# Designing a minibinder against Thioredoxin-like protein 4A

The target is mouse Thioredoxin-like protein 4A: MSYMLPHLHNGWQVDQAILSEEDRVVVIRFGHDWDPTCMKMDEVLYSIAEKVKNFAVIYLVDITEVPDFNKMYELYDPCTVMFFFRNKHIMIDLGTGNNNKINWAMEDKQEMVDIIETVYRGARKGRGLVVSPKDYSTKYRY

The starting binder: GSPAHAAEARAFLERFPQFRALPPEDQALFIELMRLIIADGPPREIRDLRRRAYAIARRRQGDAGYPLIHGIRAAFDRLARERRLQ

In silico complex, binder last:
Amino acid sequence: MSYMLPHLHNGWQVDQAILSEEDRVVVIRFGHDWDPTCMKMDEVLYSIAEKVKNFAVIYLVDITEVPDFNKMYELYDPCTVMFFFRNKHIMIDLGTGNNNKINWAMEDKQEMVDIIETVYRGARKGRGLVVSPKDYSTKYRY
Amino acid sequence: GSPAHAAEARAFLERFPQFRALPPEDQALFIELMRLIIADGPPREIRDLRRRAYAIARRRQGDAGYPLIHGIRAAFDRLARERRLQ
């Protein structure tokens, strides 16, 4: 079985993916499949996709193929993970000073699951900003 | 709706050739969508109107209509983010 996550190939598809989910978090990894940071992140995302499928869906976006969001979401890092719920971008306080995204290779599977669950529970209550269960300020402060 | 919000919505949308090219009945839907975004209206109504606006732009303009849809998302995300930080 090949390791695959679904890819979105243009701005229409990204917008449609964000609009389509009524009760699940849309997780989007922006970057490149060939980038070492993305490869580490994608391994974690792929490994947990089945575990979180009842409350999240995960998509990959190549930022050269789909440049439409680069300025909007400041996609200047090699790897960026963002969360959306019911058409809204959901911010998460990770302790890093950047609440808009995860821009490093998060290598722990359970930590990513916990983050997605936290986003899900907060967003369902109508929150646009949630607080990460783990503080990343000591490792990834920027 | 607020007349000031509707005027602001039209002023924003008039920036897009894709909006200006739409017939009046379709323009009215885009104005109502943008008015609700500006007014911080109910998320469910905004999402439903966005689905309809997406469909209109796709049907009438094909890929050339995407800049309007993209611009509305950019405005929505920016306003929602600013409100969370206040």

Every structure and binding effect described here is predicted by computation rather than measured.

## 1. p.Arg84Phe

With p.Arg84Phe in helix 5, the variant ranks about level with the starting design, which remains the baseline. Phenylalanine keeps arginine's contact with target Met91 and Leu129 but loses its hydrogen bonds to the His89 and Gly128 backbones. Removing a positive charge beside target Lys88 may offset that loss.

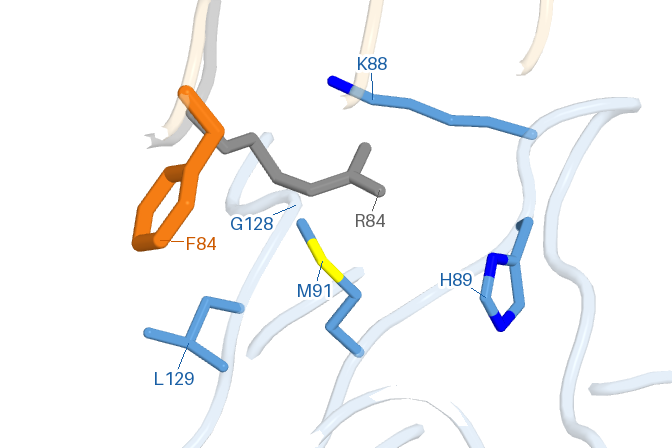
The p.Arg84Phe site, with the old side chain gray, the new one orange, and target residues including Lys88, Met91 and Leu129 blue. In every panel, a dashed line is a polar contact in that particular model; a bond that most other predictions lack is treated as absent in the text.

## 2. p.Arg58Ile, p.Gly65Trp, p.Phe76Asp

Combining p.Arg58Ile in helix 4 with p.Gly65Trp and p.Phe76Asp in helix 5 gives a far poorer predicted binder. Ile58 preserves contact with target Trp12, and Trp65 adds to it. Binder Phe76 lies against target Asn87 and Lys88, whereas aspartate only grazes Asn87. Losing the ring is a plausible cost, though the replacements cannot be separated.

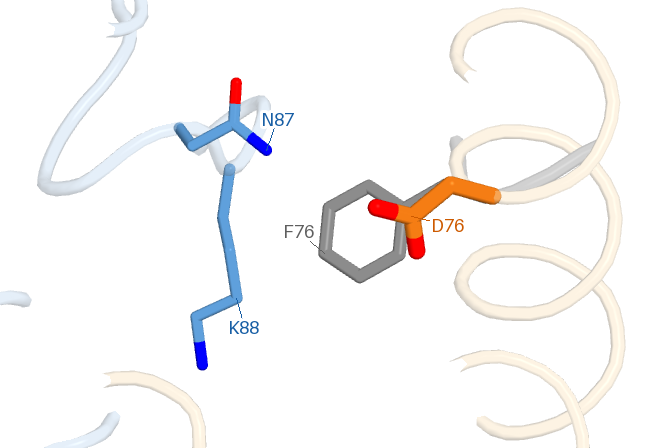
The p.Phe76Asp replacement beside target Asn87 and Lys88.

## 3. p.Tyr66Lys

The helix 5 replacement p.Tyr66Lys comes out far behind in the prediction. Tyrosine rests against target Gly11, Trp12, Asp15 and Asp68, hydrogen bonding to Asp15 and the Gly11 backbone. Lysine touches Trp12 and forms a salt bridge with Asp68. The result suggests that covering this surface matters more than pairing charges on it.

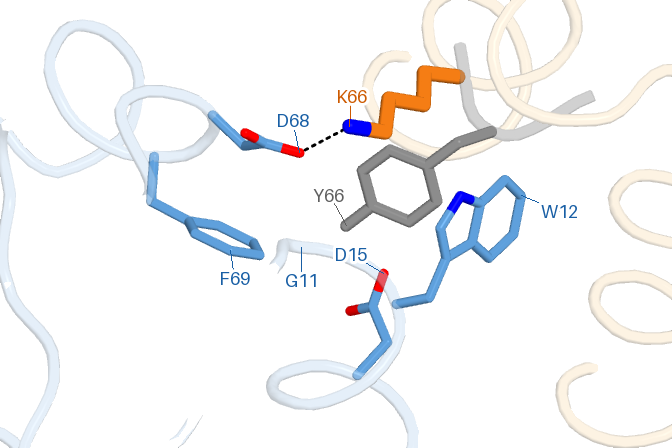
A view of p.Tyr66Lys with target Gly11, Trp12, Asp15 and Asp68.

## 4. p.Ile46Asn

In helix 4, p.Ile46Asn ranks slightly worse than the baseline. Both side chains merely brush target Asn87, so their direct contacts do not explain the difference. Asparagine's low tendency to form helices could contribute.

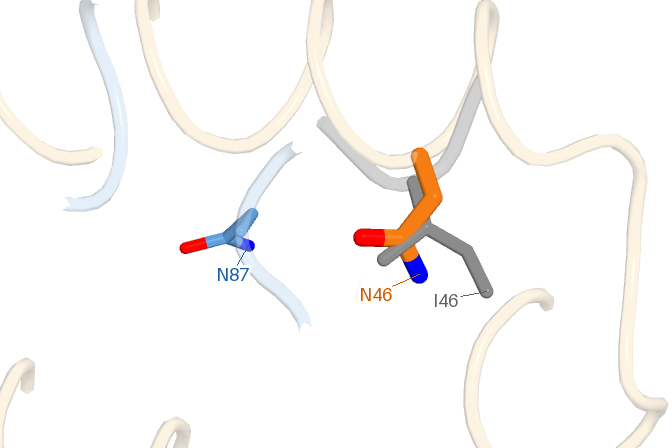
The p.Ile46Asn site near target Asn87.

## 5. p.Arg50Lys, p.Gly65Val, p.Arg81Gln

Together, p.Arg50Lys in helix 4 and p.Gly65Val and p.Arg81Gln in helix 5 are predicted to diminish binding greatly. Lys50 keeps the salt bridge to target Asp15 and also reaches Leu19 and Asn87. Val65 meets target Trp12, while binder Tyr54 loses its hold on that residue. Gln81 gives up arginine's hydrogen bonds to target His89 and Asn100 and its contact with Met91. The losses may outweigh the gains, but no single replacement can be blamed.

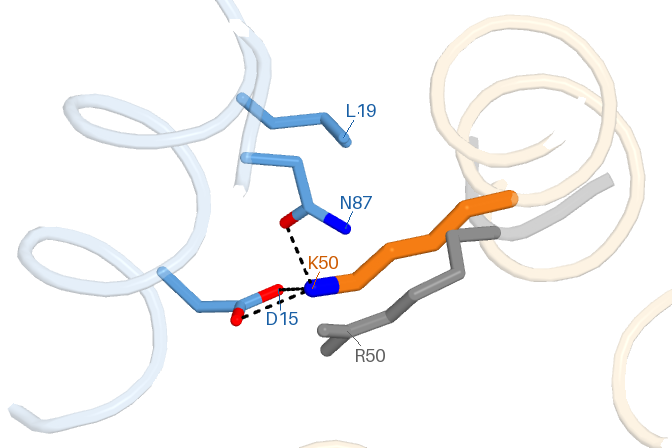
The p.Arg50Lys replacement among target Asp15, Leu19 and Asn87.

## 6. p.Tyr66Val, p.Ile69Tyr, p.Arg84Trp

The variant carrying p.Tyr66Val, p.Ile69Tyr and p.Arg84Trp, all in helix 5, ranks worse. Of tyrosine's target partners, Val66 retains only Trp12. Tyr69 keeps target Trp12 and adds Asp15, while Trp84 trades backbone hydrogen bonds for a position against target Arg127 and Gly128. Binder His70 also loses its bond to target Asp68 and contact with Met72. Valine may be too short here, although its effect is not isolated.

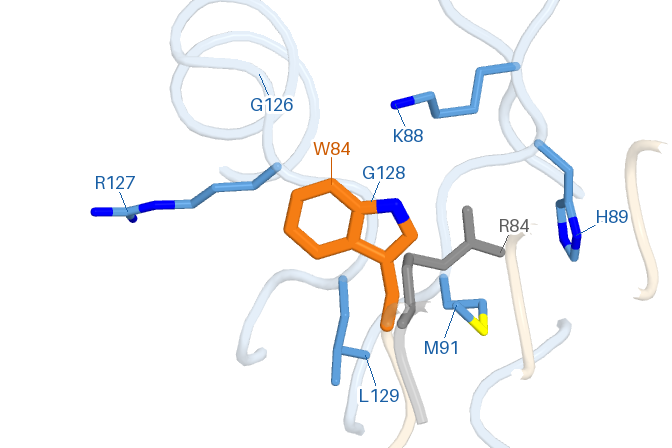
A view of p.Arg84Trp with target His89, Met91, Arg127 and Gly128.

## 7. p.Tyr54Arg

The helix 4 replacement p.Tyr54Arg comes out far ahead in the prediction, and this variant becomes the baseline. Tyrosine lies against target Trp12 and Asp15 and bonds to the Trp12 backbone. Arginine instead forms a salt bridge with Asp15 and a hydrogen bond to Gln16. Its long, polar side chain seems to suit these partners in this setting. Neighboring contacts also shift, with binder Tyr66 releasing target Asp15, so the benefit may depend on the surrounding residues.

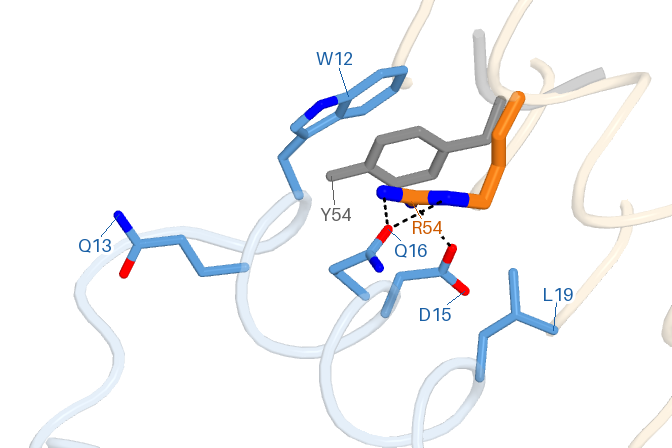
The p.Tyr54Arg site with target Trp12, Asp15 and Gln16.

## 8. p.Arg50Met

Adding p.Arg50Met in helix 4 is predicted to boost binding slightly, and it is carried forward. Arginine pairs with target Asp15, touches Leu19 and bonds to Asn87, while methionine only skims Leu19 and Asn87. The gain may be indirect: binder Arg54 and Asp63 both acquire hydrogen bonds to target Trp12, and less positive charge crowds around target Asp15.

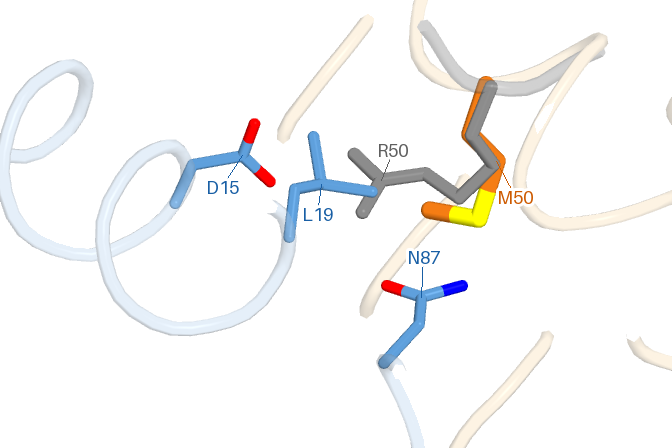
The p.Arg50Met replacement near target Asp15, Leu19 and Asn87.

## 9. p.Arg73Gln

With p.Arg73Gln in helix 5, the design ranks far worse than the new baseline. Arginine forms a salt bridge with target Asp15, lies against Ile18 and Met72, and bonds to both backbone and side chain of Asn87. Glutamine keeps only the side-chain bond to Asn87. It probably lacks the reach and charge to link these parts of the target.

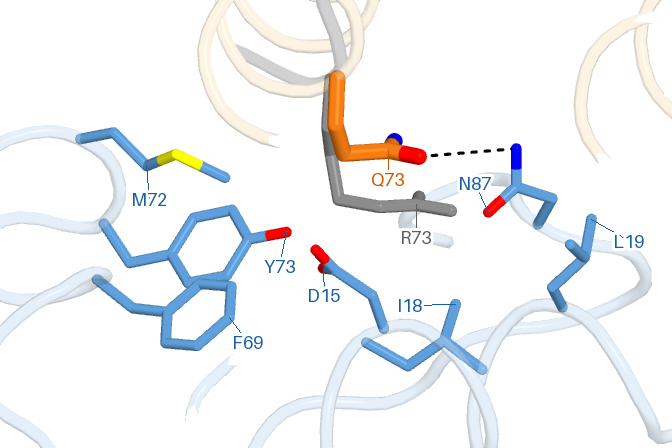
A view of p.Arg73Gln with target Asp15, Ile18, Met72 and Asn87.

## 10. p.Arg54Tyr, p.Ala57Leu, p.Arg84Asn

Making p.Arg54Tyr and p.Ala57Leu in helix 4 with p.Arg84Asn in helix 5 leaves the ranking about unchanged, and the baseline stays. Tyr54 exchanges the salt bridge to target Asp15 for a hydrogen bond and touches Gln16 and Leu19. Leu57 finds no lasting partner. Asn84 keeps the backbone bond to target Gly128 without placing a positive charge near Lys88. Restoring tyrosine might be expected to hurt, so either the other replacements compensate or Arg54 matters less alongside Met50.

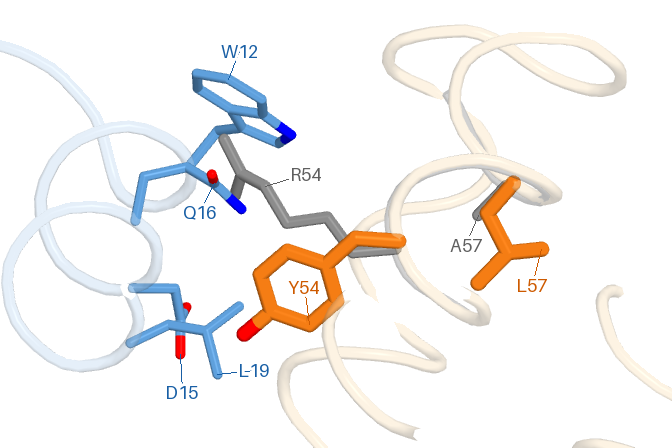
The p.Arg54Tyr and p.Ala57Leu sites with target Trp12, Asp15, Gln16 and Leu19.

## 11. p.Asp63Ile, p.Ile69Phe, p.Asp77Ser

A far poorer predicted binder results from p.Asp63Ile, p.Ile69Phe and p.Asp77Ser in helix 5. In the baseline, Asp63 hydrogen bonds to target Trp12, Ile69 rests against it, and Asp77 bonds to target Tyr73. The variant cannot be placed reliably on the target, so its contacts and the cause of the drop are unknown.

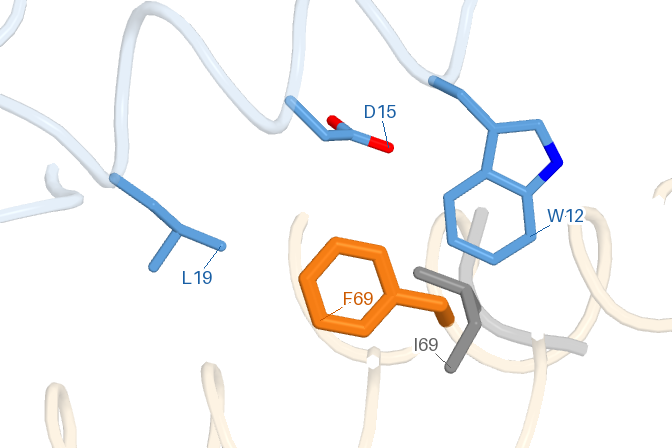
The p.Ile69Phe site with target Trp12, Asp15 and Leu19.

## 12. p.Arg47Lys, p.Asp63Phe, p.Arg81His

The combination of p.Arg47Lys in helix 4 with p.Asp63Phe and p.Arg81His in helix 5 falls far behind in the prediction. Lys47 retains the salt bridge to target Glu22, but its backbone hydrogen bond moves from Leu19 to Glu21. Phe63 leans on target Trp12 instead of bonding to it, and His81 gains a bond to target Asn100. These modest changes do not readily explain so large a drop.

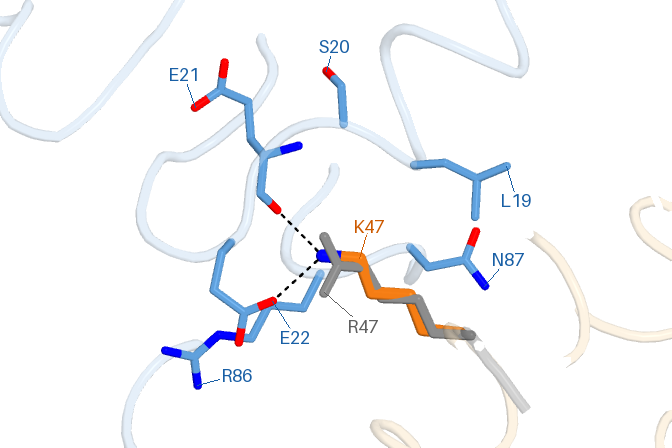
The p.Arg47Lys replacement beside target Leu19, Glu21 and Glu22.

## 13. p.Arg47Asp

On its own, p.Arg47Asp is predicted to diminish binding sharply. Arginine pairs with target Glu22, bonds to the Leu19 backbone and lies along Arg86 and Asn87. Aspartate offers only a salt bridge to Arg86. A short, acidic side chain probably cannot span these target loops, and it may be repelled by Glu22.

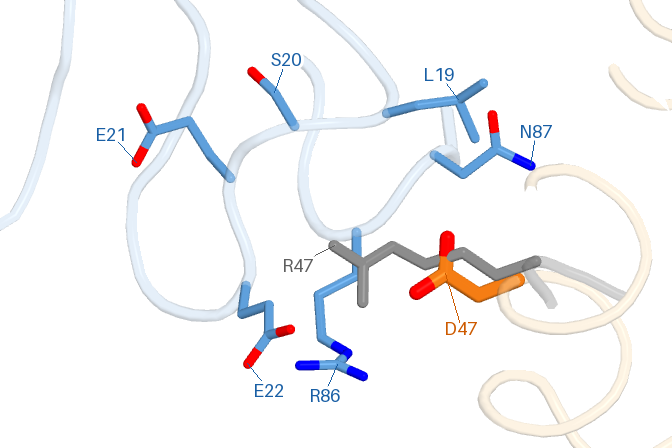
A view of p.Arg47Asp with target Leu19, Glu22, Arg86 and Asn87.

## 14. p.Arg47Lys, p.Arg60Glu, p.Arg73Met

This variant joins p.Arg47Lys and p.Arg60Glu in helix 4 to p.Arg73Met in helix 5, and it ranks far worse. No dependable bound arrangement emerges. Binder Arg60 has no stable target contact to lose, whereas methionine cannot supply Arg73's salt bridge or hydrogen bonds. That fits variant 9, although the other replacements may contribute.

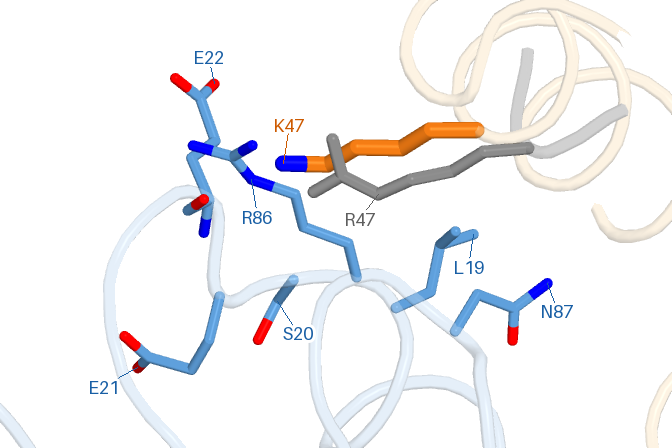
The p.Arg47Lys site with target Glu22, Arg86 and Asn87.

## 15. p.Tyr66Leu, p.Arg81Asn, p.Arg84Asp

With p.Tyr66Leu, p.Arg81Asn and p.Arg84Asp in helix 5, the design is a better predicted binder and becomes the baseline. Leu66 loses tyrosine's backbone bond but still covers target Gly11 and Trp12. Asn81 bonds to target His89 and touches Met91, where arginine had only glancing contacts. Asp84 turns a like-charge encounter with target Lys88 into a salt bridge. Binder His70 also gains a bond to target Asp15. Better charge matching is a plausible contributor, but the credit belongs to the whole set.

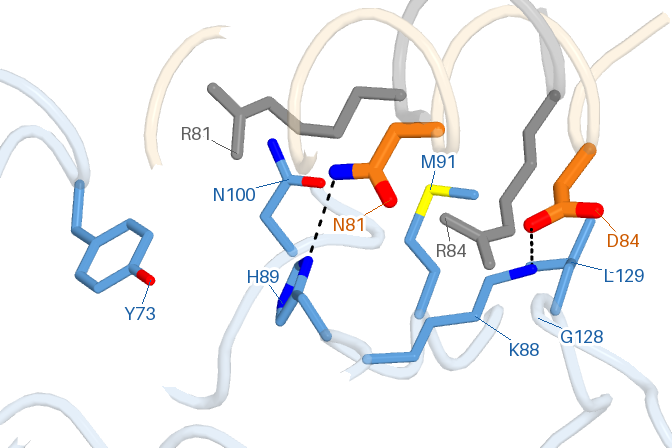
The p.Arg84Asp and p.Arg81Asn replacements with target Lys88, His89, Met91 and Gly128.

## 16. p.Arg54His

In helix 4, p.Arg54His comes out about even in the prediction and is not kept. Histidine gives up arginine's hydrogen bonds to target Gln16 and the Trp12 backbone, settling against Trp12, Asp15 and Leu19. Contact from the ring appears to compensate in this setting.

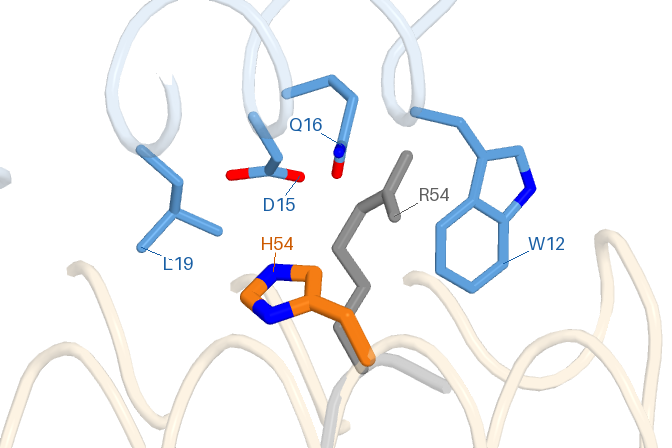
A view of p.Arg54His with target Trp12, Asp15, Gln16 and Leu19.

## 17. p.Asp63Phe

Predicted binding hardly changes with p.Asp63Phe in helix 5, so the baseline stands. Aspartate hydrogen bonds to target Trp12, whereas phenylalanine lies against Trp12 and Asn10. Tryptophan offers both a hydrogen bond donor and an aromatic face, which may explain why either side chain serves.

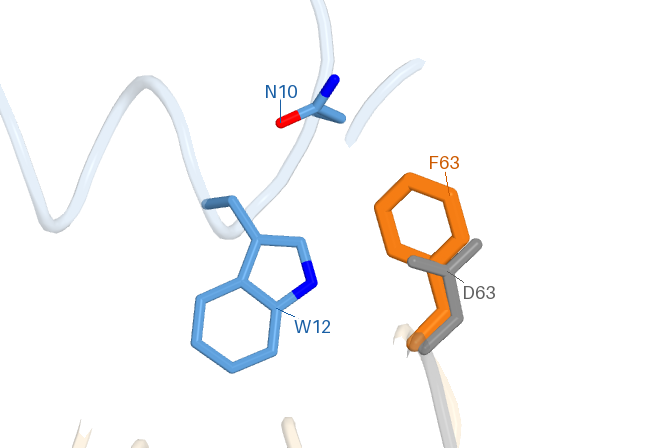
The p.Asp63Phe site beside target Asn10 and Trp12.

## The best-ranked design and what the predictions favor

Variant 15 is the best overall and ranks far better than the start. It carries p.Arg50Met, p.Tyr54Arg, p.Tyr66Leu, p.Arg81Asn and p.Arg84Asp.

Its sequence: GSPAHAAEARAFLERFPQFRALPPEDQALFIELMRLIIADGPPREIRDLMRRARAIARRRQGDAGLPLIHGIRAAFDRLANERDLQ

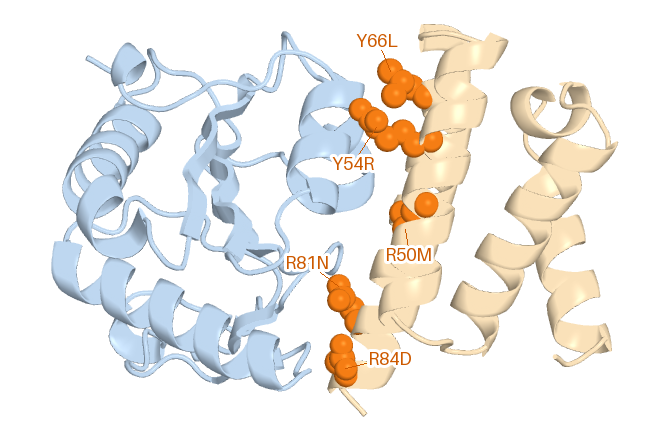
The whole final complex, with the target pale blue, the binder pale orange, and side chains that differ from the start as orange spheres.

The predictions favor an interface built on binder helices 4 and 5, anchored by long, positive side chains. Arg47 reaches target Glu22 and the Leu19 backbone, while Arg73 links target Asp15 to Asn87. Position 66 does best with a sizable uncharged residue, leucine or tyrosine, over target Gly11 and Trp12. Arginine at 54 gives a large predicted gain in one setting, though histidine, or tyrosine with accompanying replacements, matches it in others. Methionine is slightly preferred to arginine at 50, and position 63 accepts aspartate or phenylalanine.

Further along helix 5, the best design keeps His70 against target Asp68 and Met72, Phe76 against target Asn87, and Asp77 bonded to target Tyr73, although none is tested alone. Short polar residues at 81 and 84, facing target His89 and Lys88, are favored as a set with binder Leu66.

The clearest choices to avoid are aspartate at 47, lysine at 66 and glutamine at 73. In these predictions, a new salt bridge does not make up for losing a side chain that fits a broad stretch of the target.